# Editing a minibinder against a Lachnospiraceae DUF1836 protein

The surface covered by this binder lay near the N-terminus of a DUF1836 domain-containing protein from Lachnospiraceae. It consisted of a largely hydrophobic loop, the more polar helix that followed it, and a second loop from further along the chain. The binder was a helical miniprotein of 65 residues. All structures and binding outcomes described here came from a model, and none was measured.

Target sequence: MTDVHAEKIISALENFQMPAYAEIPDVGLYLKQVVKYINGYLDPVLSESLTISMVSNYVKQKLVPNPVHKMYLRDQIAFLFYISISKCVLSLDEIRFLLQVSQKKHTAEDAYELFRSQLETALHHIVREGDPIPAVGSDDSEERILLRNTVITISHKIYMDQYFYYSQLIEKEREQSNTAK

Starting binder: MSVEEADSMFKRFAKLKVEYEKTGSEEVLNQLKAVGDEYAKKAGLSKKQMVQIMGAYVEEYKAEQ

Computed backbone of the complex, before any changes:
């Protein structure tokens, strides 16, 4: 593994953050604005960008409440963050199941903040410590076990996607340097 | 801020942006900055985020012209 390889992966994952729930605009965004907003946070770490078609499909499948006068509010944007990230390792049916489990125990705000905190912690740990993701308190509930396992799976998937992306980029740079001579 | 108020600000921003591109008017630019700053403050967004969000609306607005 090259030093450039490690530095780029470490930078991408250490700098990852989602907006706090309170930072998500609750003034209404049109569909294209929502896609721009979310991809601004997620494009550095995800291999696929959120698209207008994907958002429309999630609304059609009732994973996200319908927009109000074509405008998306804070809760809808929070669900879209969760869906967009989780989709890299879960099917939409699996995501629906987990959302239903979460909604029985948490407000949208609490569920979002728990997911954000766990994911940011997992991504920061995977590049710096190499240790298992620390548990947040003692919690045996099925909901918390499912959340922890989902976050662990996502974090490893993101790491591997970044590894392959930068591996291919470095190889292209070597090929260009050799031909330029 | 209501969805109606946000929509009004998007439309006003887009109109000012197009006018500024046509005229280069400093007065129009000042009005554009004022609308953008007001939206960012009310929505709780950074200036960078406001520019991205307003830019997405301006692209749609121009495509409909």
């Amino acid at each position: 593994m090259t030093d450039v390889h490690a530095e780029k992966i470490i930078s991408a994952l250490e700098n990852f953050q989602m907006p706090a729930y309170a930072e998500i605009p609750d003034v209404g965004l049109y569909l294209k604005q929502v896609v721009k907003y979310i991809n601004g946070y997620l494009d550095p770490v995800l291999s696929e960008s959120l698209t207008i078609s994907m958002v429309s499909n999630y609304v059609k499948q009732k994973l996200v409440p319908n927009p109000v006068h074509k405008m998306y509010l804070r809760d809808q944007i929070a669900f879209l963050f969760y869906i967009s990230i989780s989709k890299c390792v879960l099917s939409l049916d699996e995501i629906r199941f987990l959302l239903q489990v979460s909604q029985k125990k948490h407000t949208a705000e609490d569920a979002y903040e728990l997911f954000r905190s766990q994911l940011e912690t997992a991504l920061h740990h995977i590049v710096r410590e190499g240790d298992p993701i620390p548990a947040v308190g003692s919690d045996d509930s099925e909901e918390r076990i499912l959340l922890r396992n989902t976050v662990i799976t996502i974090s490893h998937k993101i790491y591997m996607d970044q590894y392959f992306y930068y591996s291919q980029l470095i190889e292209k740079e070597r090929e260009q340097s050799n031909t330029a001579k | 801020m209501s969805v109606e108020e946000a929509d009004s600000m998007f439309k006003r921003f887009a109109k000012l942006k197009v006018e500024y591109e046509k005229t280069g008017s400093e007065e129009v630019l000042n009005q554009l900055k004022a609308v953008g700053d007001e939206y960012a403050k009310k929505a709780g967004l950074s200036k960078k985020q406001m520019v991205q969000i307003m830019g997405a609306y301006v692209e749609e607005y121009k495509a409909e012209q």

In the starting model, the binder's Met1, Ala6, Tyr39 and Ala43 gathered around target Val27. Asp7 and Phe10 of binder helix 1 met target Tyr30, while helix 3 ran along the target helix bearing Lys32, Gln33 and Lys36. Each design was made from, and compared with, the best one up to that point, called the baseline.

## D7H

D7H underperformed in silico. Asp7, in binder helix 1, had formed a hydrogen bond to target Tyr30, and with histidine there the binder could not be placed reliably. A carboxylate is a good acceptor for a tyrosine hydroxyl, and the bulkier, mostly neutral imidazole probably could not reproduce that arrangement. Asp7 stayed.

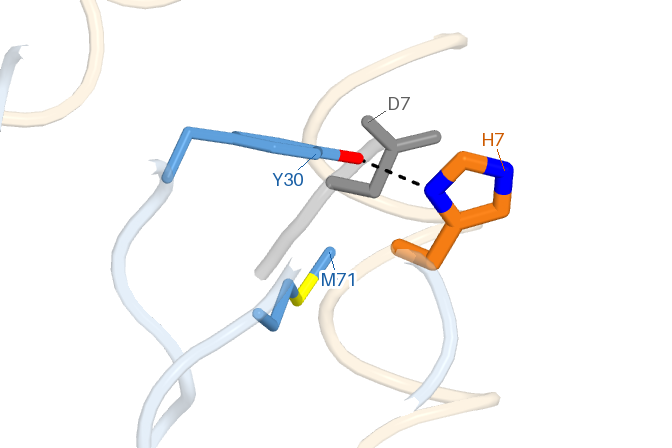
D7H beside target Tyr30 and Met71, with the old side chain in gray, the new one in orange and target residues in blue. These views use one predicted model apiece and draw its polar contacts as dashes; the text follows the consensus of the predictions, so the two can differ.

## F10L

F10L was predicted to be tolerated, with essentially no change. Phe10 of binder helix 1 had touched target Tyr30, Gln33 and Met71, whereas the smaller leucine reached only Tyr30. Elsewhere, binder Tyr39 lost touch with target Val27, but binder Leu45 and Ile53 picked up target Tyr37. These gains and losses may have cancelled, and the starting design remained the baseline.

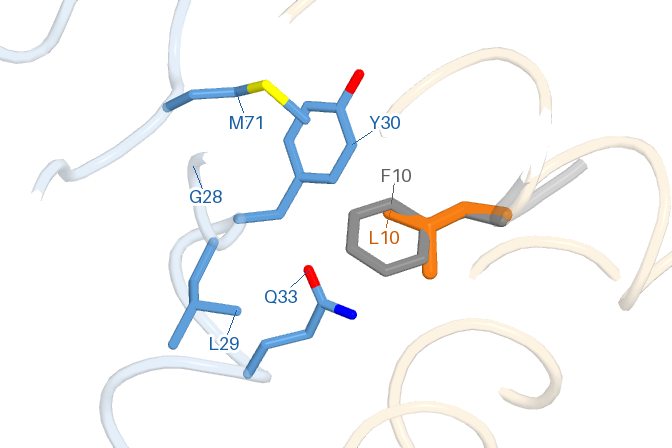
F10L with target Gly28, Leu29, Tyr30, Gln33 and Met71.

## Q52M

With Q52M, predicted affinity rose sharply. Gln52, in binder helix 3, had had no lasting contact with the target, but methionine lay against target Lys36. Binder Leu45 and Ile53 also came into contact with target Tyr37. Lysine carries its charge at the end of a hydrocarbon stem, and a flexible, nonpolar methionine is well suited to covering that stem, which plausibly contributed to the gain. Q52M became the baseline.

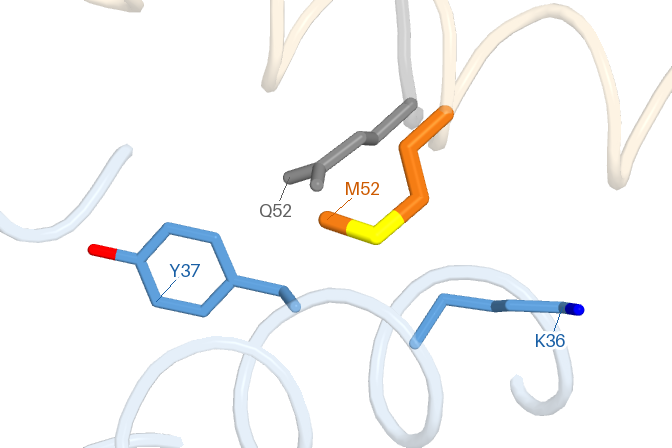
Q52M with target Lys36 and Tyr37.

## Y39F

The modelled interface improved with Y39F. This position in binder helix 2 rested on target Val27 both before and after, so the contacts alone did not explain the difference. The edit removed only the hydroxyl, and a wholly nonpolar ring may have been easier to bury beside a valine. It was carried forward, making Q52M/Y39F the baseline.

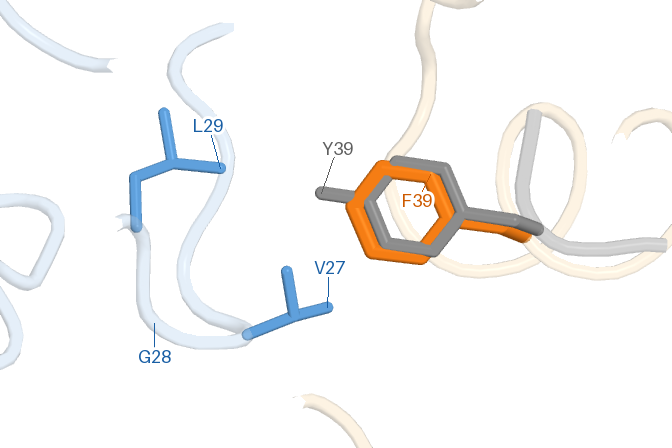
Y39F with target Val27, Gly28 and Leu29.

## E59D

E59D left predicted affinity about where it was. Glu59 of binder helix 3 had formed a salt bridge with target Lys32, and aspartate, one methylene shorter, held no consistent contact. Exposed ion pairs compete with water and often contribute little, which may be why this one could be spared. The baseline kept Glu59.

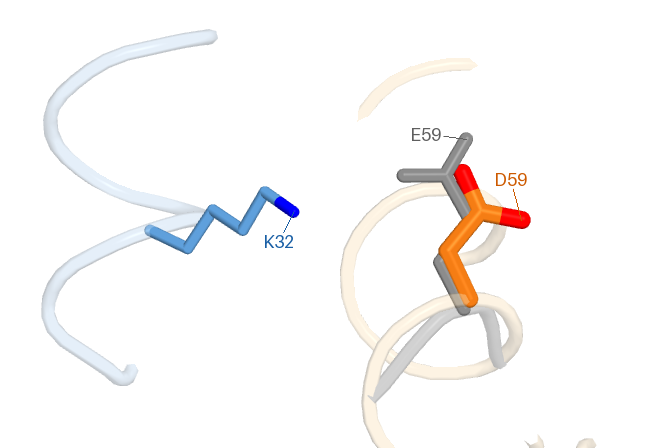
E59D with target Lys32.

## E60R

The calculation strongly disfavored E60R. Binder Glu60, the next residue in helix 3, had lain against target Lys32, and the arginine variant gave no dependable binding geometry. A long, positive side chain beside a lysine would be expected to repel it, although added bulk could also have mattered. The edit was dropped.

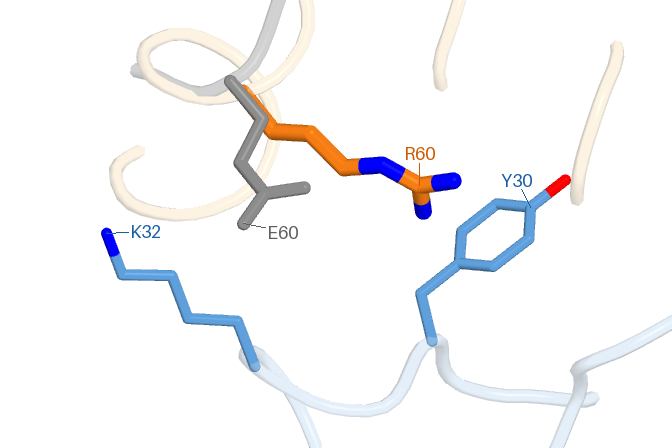
E60R, laid onto the baseline's pose, with target Tyr30 and Lys32.

## A56L

A56L was predicted to be severely damaging. In the baseline, Ala56 of binder helix 3 nestled against target Lys32, Gln33 and Lys36; with leucine, the model no longer settled on a convincing complex. The two helices apparently approached closely enough here to admit a methyl group but not a longer, branched chain. Ala56 was retained.

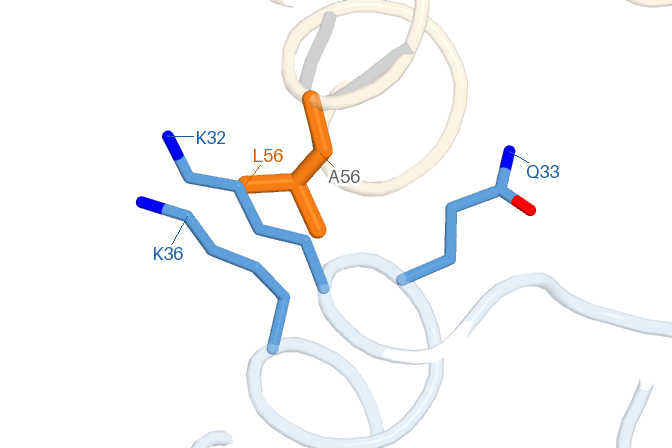
A56L, superimposed on the baseline's pose, with target Lys32, Gln33 and Lys36.

## A43W

The modelled interface deteriorated markedly with A43W. Like the alanine it replaced in binder helix 2, the tryptophan touched target Val27, and binder Tyr57 even gained a contact with target Gln33. The contacts therefore gave no clear account of the loss. Accommodating an indole may have strained the fit around the target loop, and the edit was not kept.

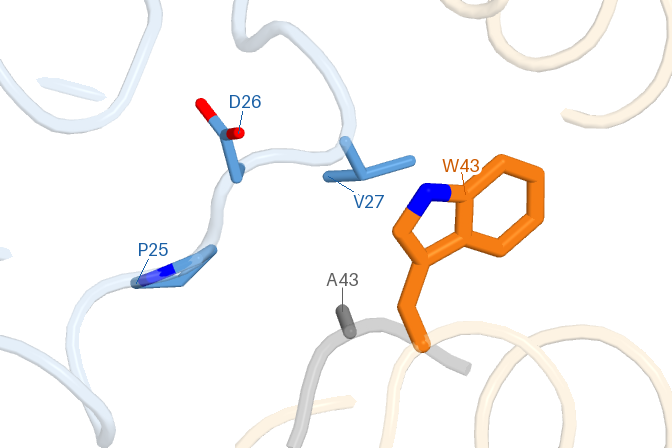
A43W with target Pro25, Asp26 and Val27.

## F10L on the Q52M/Y39F background

Made on this baseline, F10L lowered predicted affinity steeply. Binder Phe10 had still spanned target Tyr30, Gln33 and Met71, and the leucine variant could not be positioned with confidence. The same edit had been neutral in the starting design, so its effect depended on context. Possibly the Tyr37 contacts that had accompanied it then, being already present now, could no longer offset the loss of the ring. Phe10 stayed.

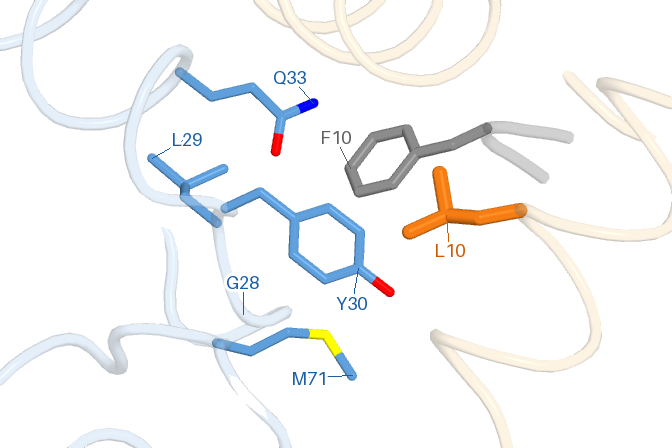
F10L in the Q52M/Y39F binder, with target Gly28, Leu29, Tyr30, Gln33 and Met71.

## A43L

A43L underperformed badly in silico. Binder Ala43 had sat against target Val27, and leucine in its place left the binding mode uncertain. Since both an aliphatic and an aromatic enlargement had now cost heavily, limited room at this end of helix 2 was the simplest inference. The baseline was unchanged.

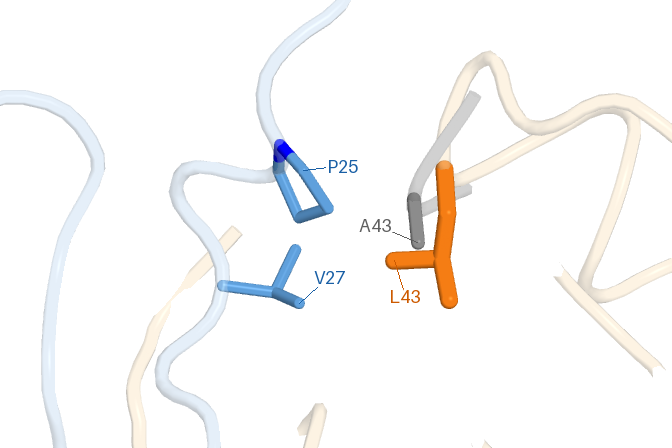
A43L with target Pro25 and Val27.

## Y57H

Predicted affinity fell a long way with Y57H. Tyr57 of binder helix 3 had leaned on target Tyr30, and no trustworthy complex emerged with histidine. Although also aromatic, histidine is smaller and more polar, and it probably offered too little hydrophobic surface to the target's ring. Tyr57 was kept.

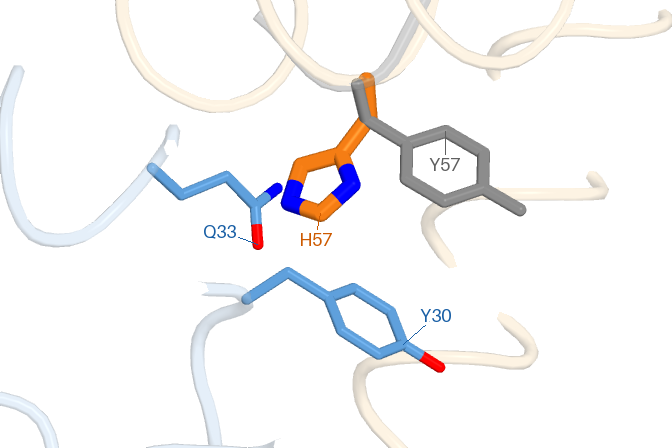
Y57H, placed on the baseline's pose, with target Tyr30 and Gln33.

## D7F

D7F was heavily disfavored by the calculation. It removed the group with which binder Asp7 hydrogen-bonded to target Tyr30, and the model failed to define a clear orientation for the binder. Together with D7H, this suggested that the site suited a compact polar acceptor better than a ring, despite the aromatic neighbour. The edit was discarded.

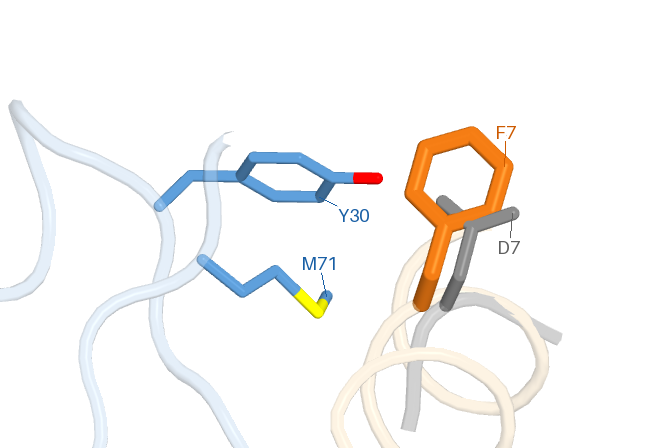
D7F, overlaid on the baseline's pose, with target Tyr30 and Met71.

## F10W

F10W caused a large drop in predicted affinity. The binder's tryptophan kept target Tyr30 and Gln33, reached Leu29 and formed a hydrogen bond to the backbone of Gly28, but it lost Met71. Binder Ala6 now touched target Met71, and binder Tyr57 touched target Gln33. These new contacts did not explain the decline, though they hinted that the broader ring had shifted the surrounding packing unfavorably. The baseline retained Phe10.

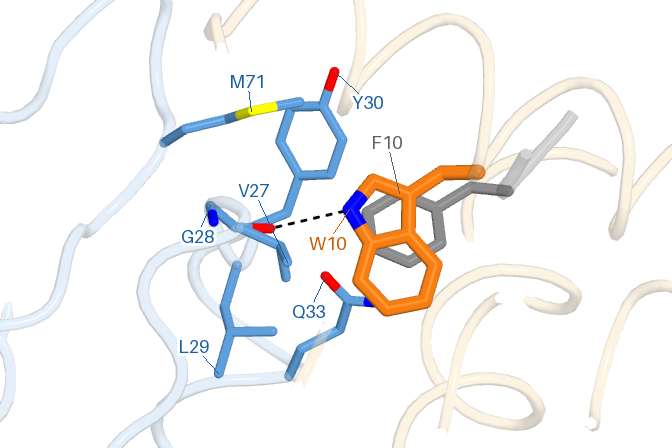
F10W with target Val27, Gly28, Leu29, Tyr30, Gln33 and Met71.

## L45F

The prediction for L45F was one of serious damage. Leu45, in the loop between binder helices 2 and 3, had bridged target Pro25 and Tyr37, and the phenylalanine variant yielded no credible placement. Both side chains are hydrophobic, so size or shape was the likely cause, with a rigid ring fitting poorly where leucine had sat. Leu45 stayed.

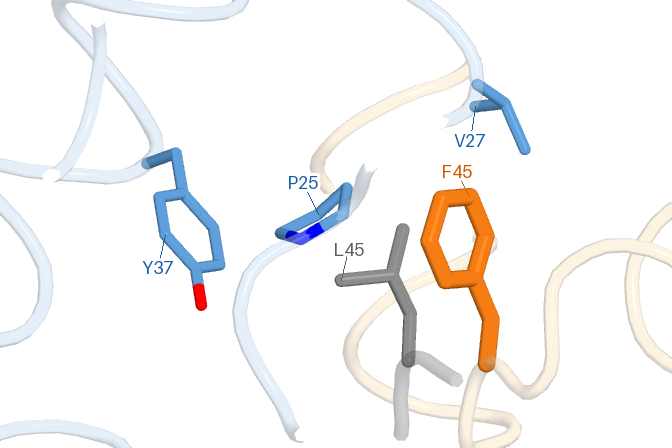
L45F with target Pro25, Val27 and Tyr37.

## F10Y

F10Y outperformed the baseline in silico. The binder's tyrosine preserved the packing of Phe10 against target Tyr30, Gln33 and Met71, and added hydrogen bonds to Gln33 and the backbone of Gly28. Binder Asp7 also gained contact with target Met71. Tryptophan had bonded to Gly28 as well, so that bond alone was evidently not enough. The advantage probably lay in adding polar contacts while keeping the fit of the six-membered ring, which neither leucine nor tryptophan had matched. F10Y/Y39F/Q52M became the baseline.

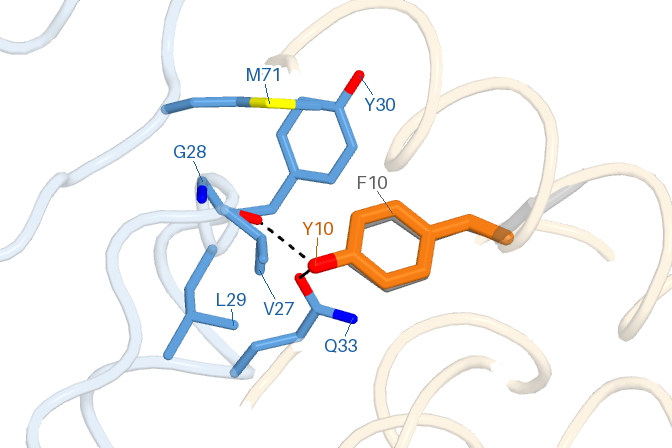
F10Y with target Val27, Gly28, Leu29, Tyr30, Gln33 and Met71.

## S8A

S8A made no appreciable difference to the modelled interface. Neither serine nor alanine at this position in binder helix 1 engaged the target persistently. Alanine generally favors helices, but any such benefit did not show in the predicted binding, and Ser8 was kept.

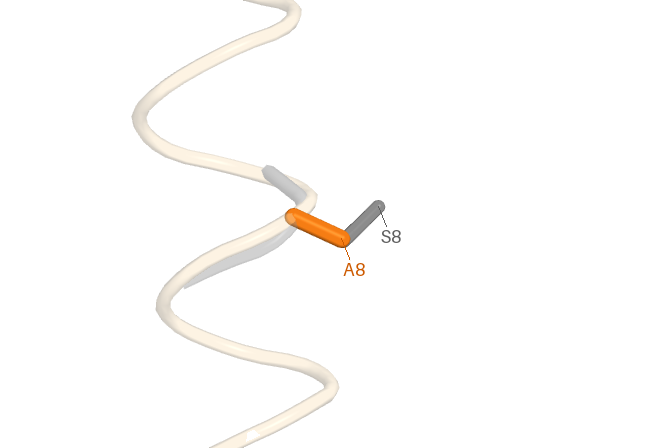
S8A, with no target residue near enough to be drawn.

## The resulting binder

The best design overall was F10Y/Y39F/Q52M. The calculation favored it by a wide margin over the start and modelled its interface with confidence.

Final binder: MSVEEADSMYKRFAKLKVEYEKTGSEEVLNQLKAVGDEFAKKAGLSKKQMVMIMGAYVEEYKAEQ

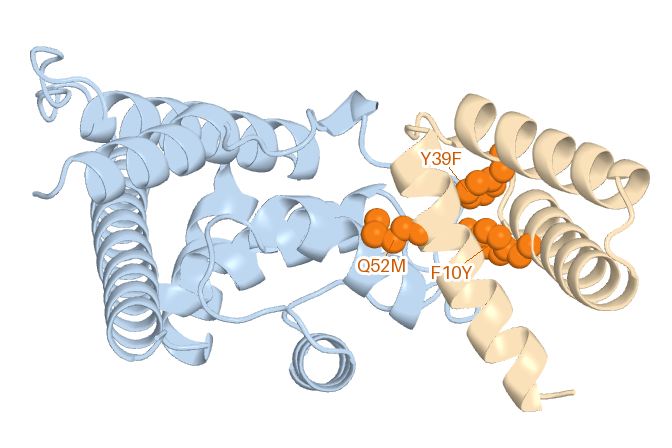
The whole complex, with the target in pale blue, the binder in pale orange and the side chains of F10Y/Y39F/Q52M as orange spheres.

## What this target wants from a binder

Around target Tyr30, the predictions favored a small hydrogen-bond acceptor at binder position 7 and large aromatic side chains at 10 and 57, namely Asp7, Tyr10 and Tyr57. Tyr10 suited its site because it could pack and also bond to target Gly28 and Gln33. Around target Val27 and Pro25, they favored closely fitted nonpolar residues: Phe39, a small Ala43 and an aliphatic Leu45 that also reached target Tyr37.

Along the target helix, the preferred binder residues were a flexible, hydrophobic Met52 against Lys36, a small Ala56 at the close approach, and an acidic Glu60 beside Lys32. Binder Ile53 also met target Leu29, Gln33 and Tyr37, and binder Gln49 hydrogen-bonded to target Tyr41, but neither was varied. Binder positions 8 and 59 tolerated the conservative edits tried.

The predictions argued against extra bulk at binder positions 43, 45 and 56, rings at 7, histidine at 57 and arginine at 60. At position 10 they disfavored tryptophan and, once the other positions had been edited, leucine. Overall, they favored nonpolar cover where there was room and hydrogen bonds added without disturbing the existing packing.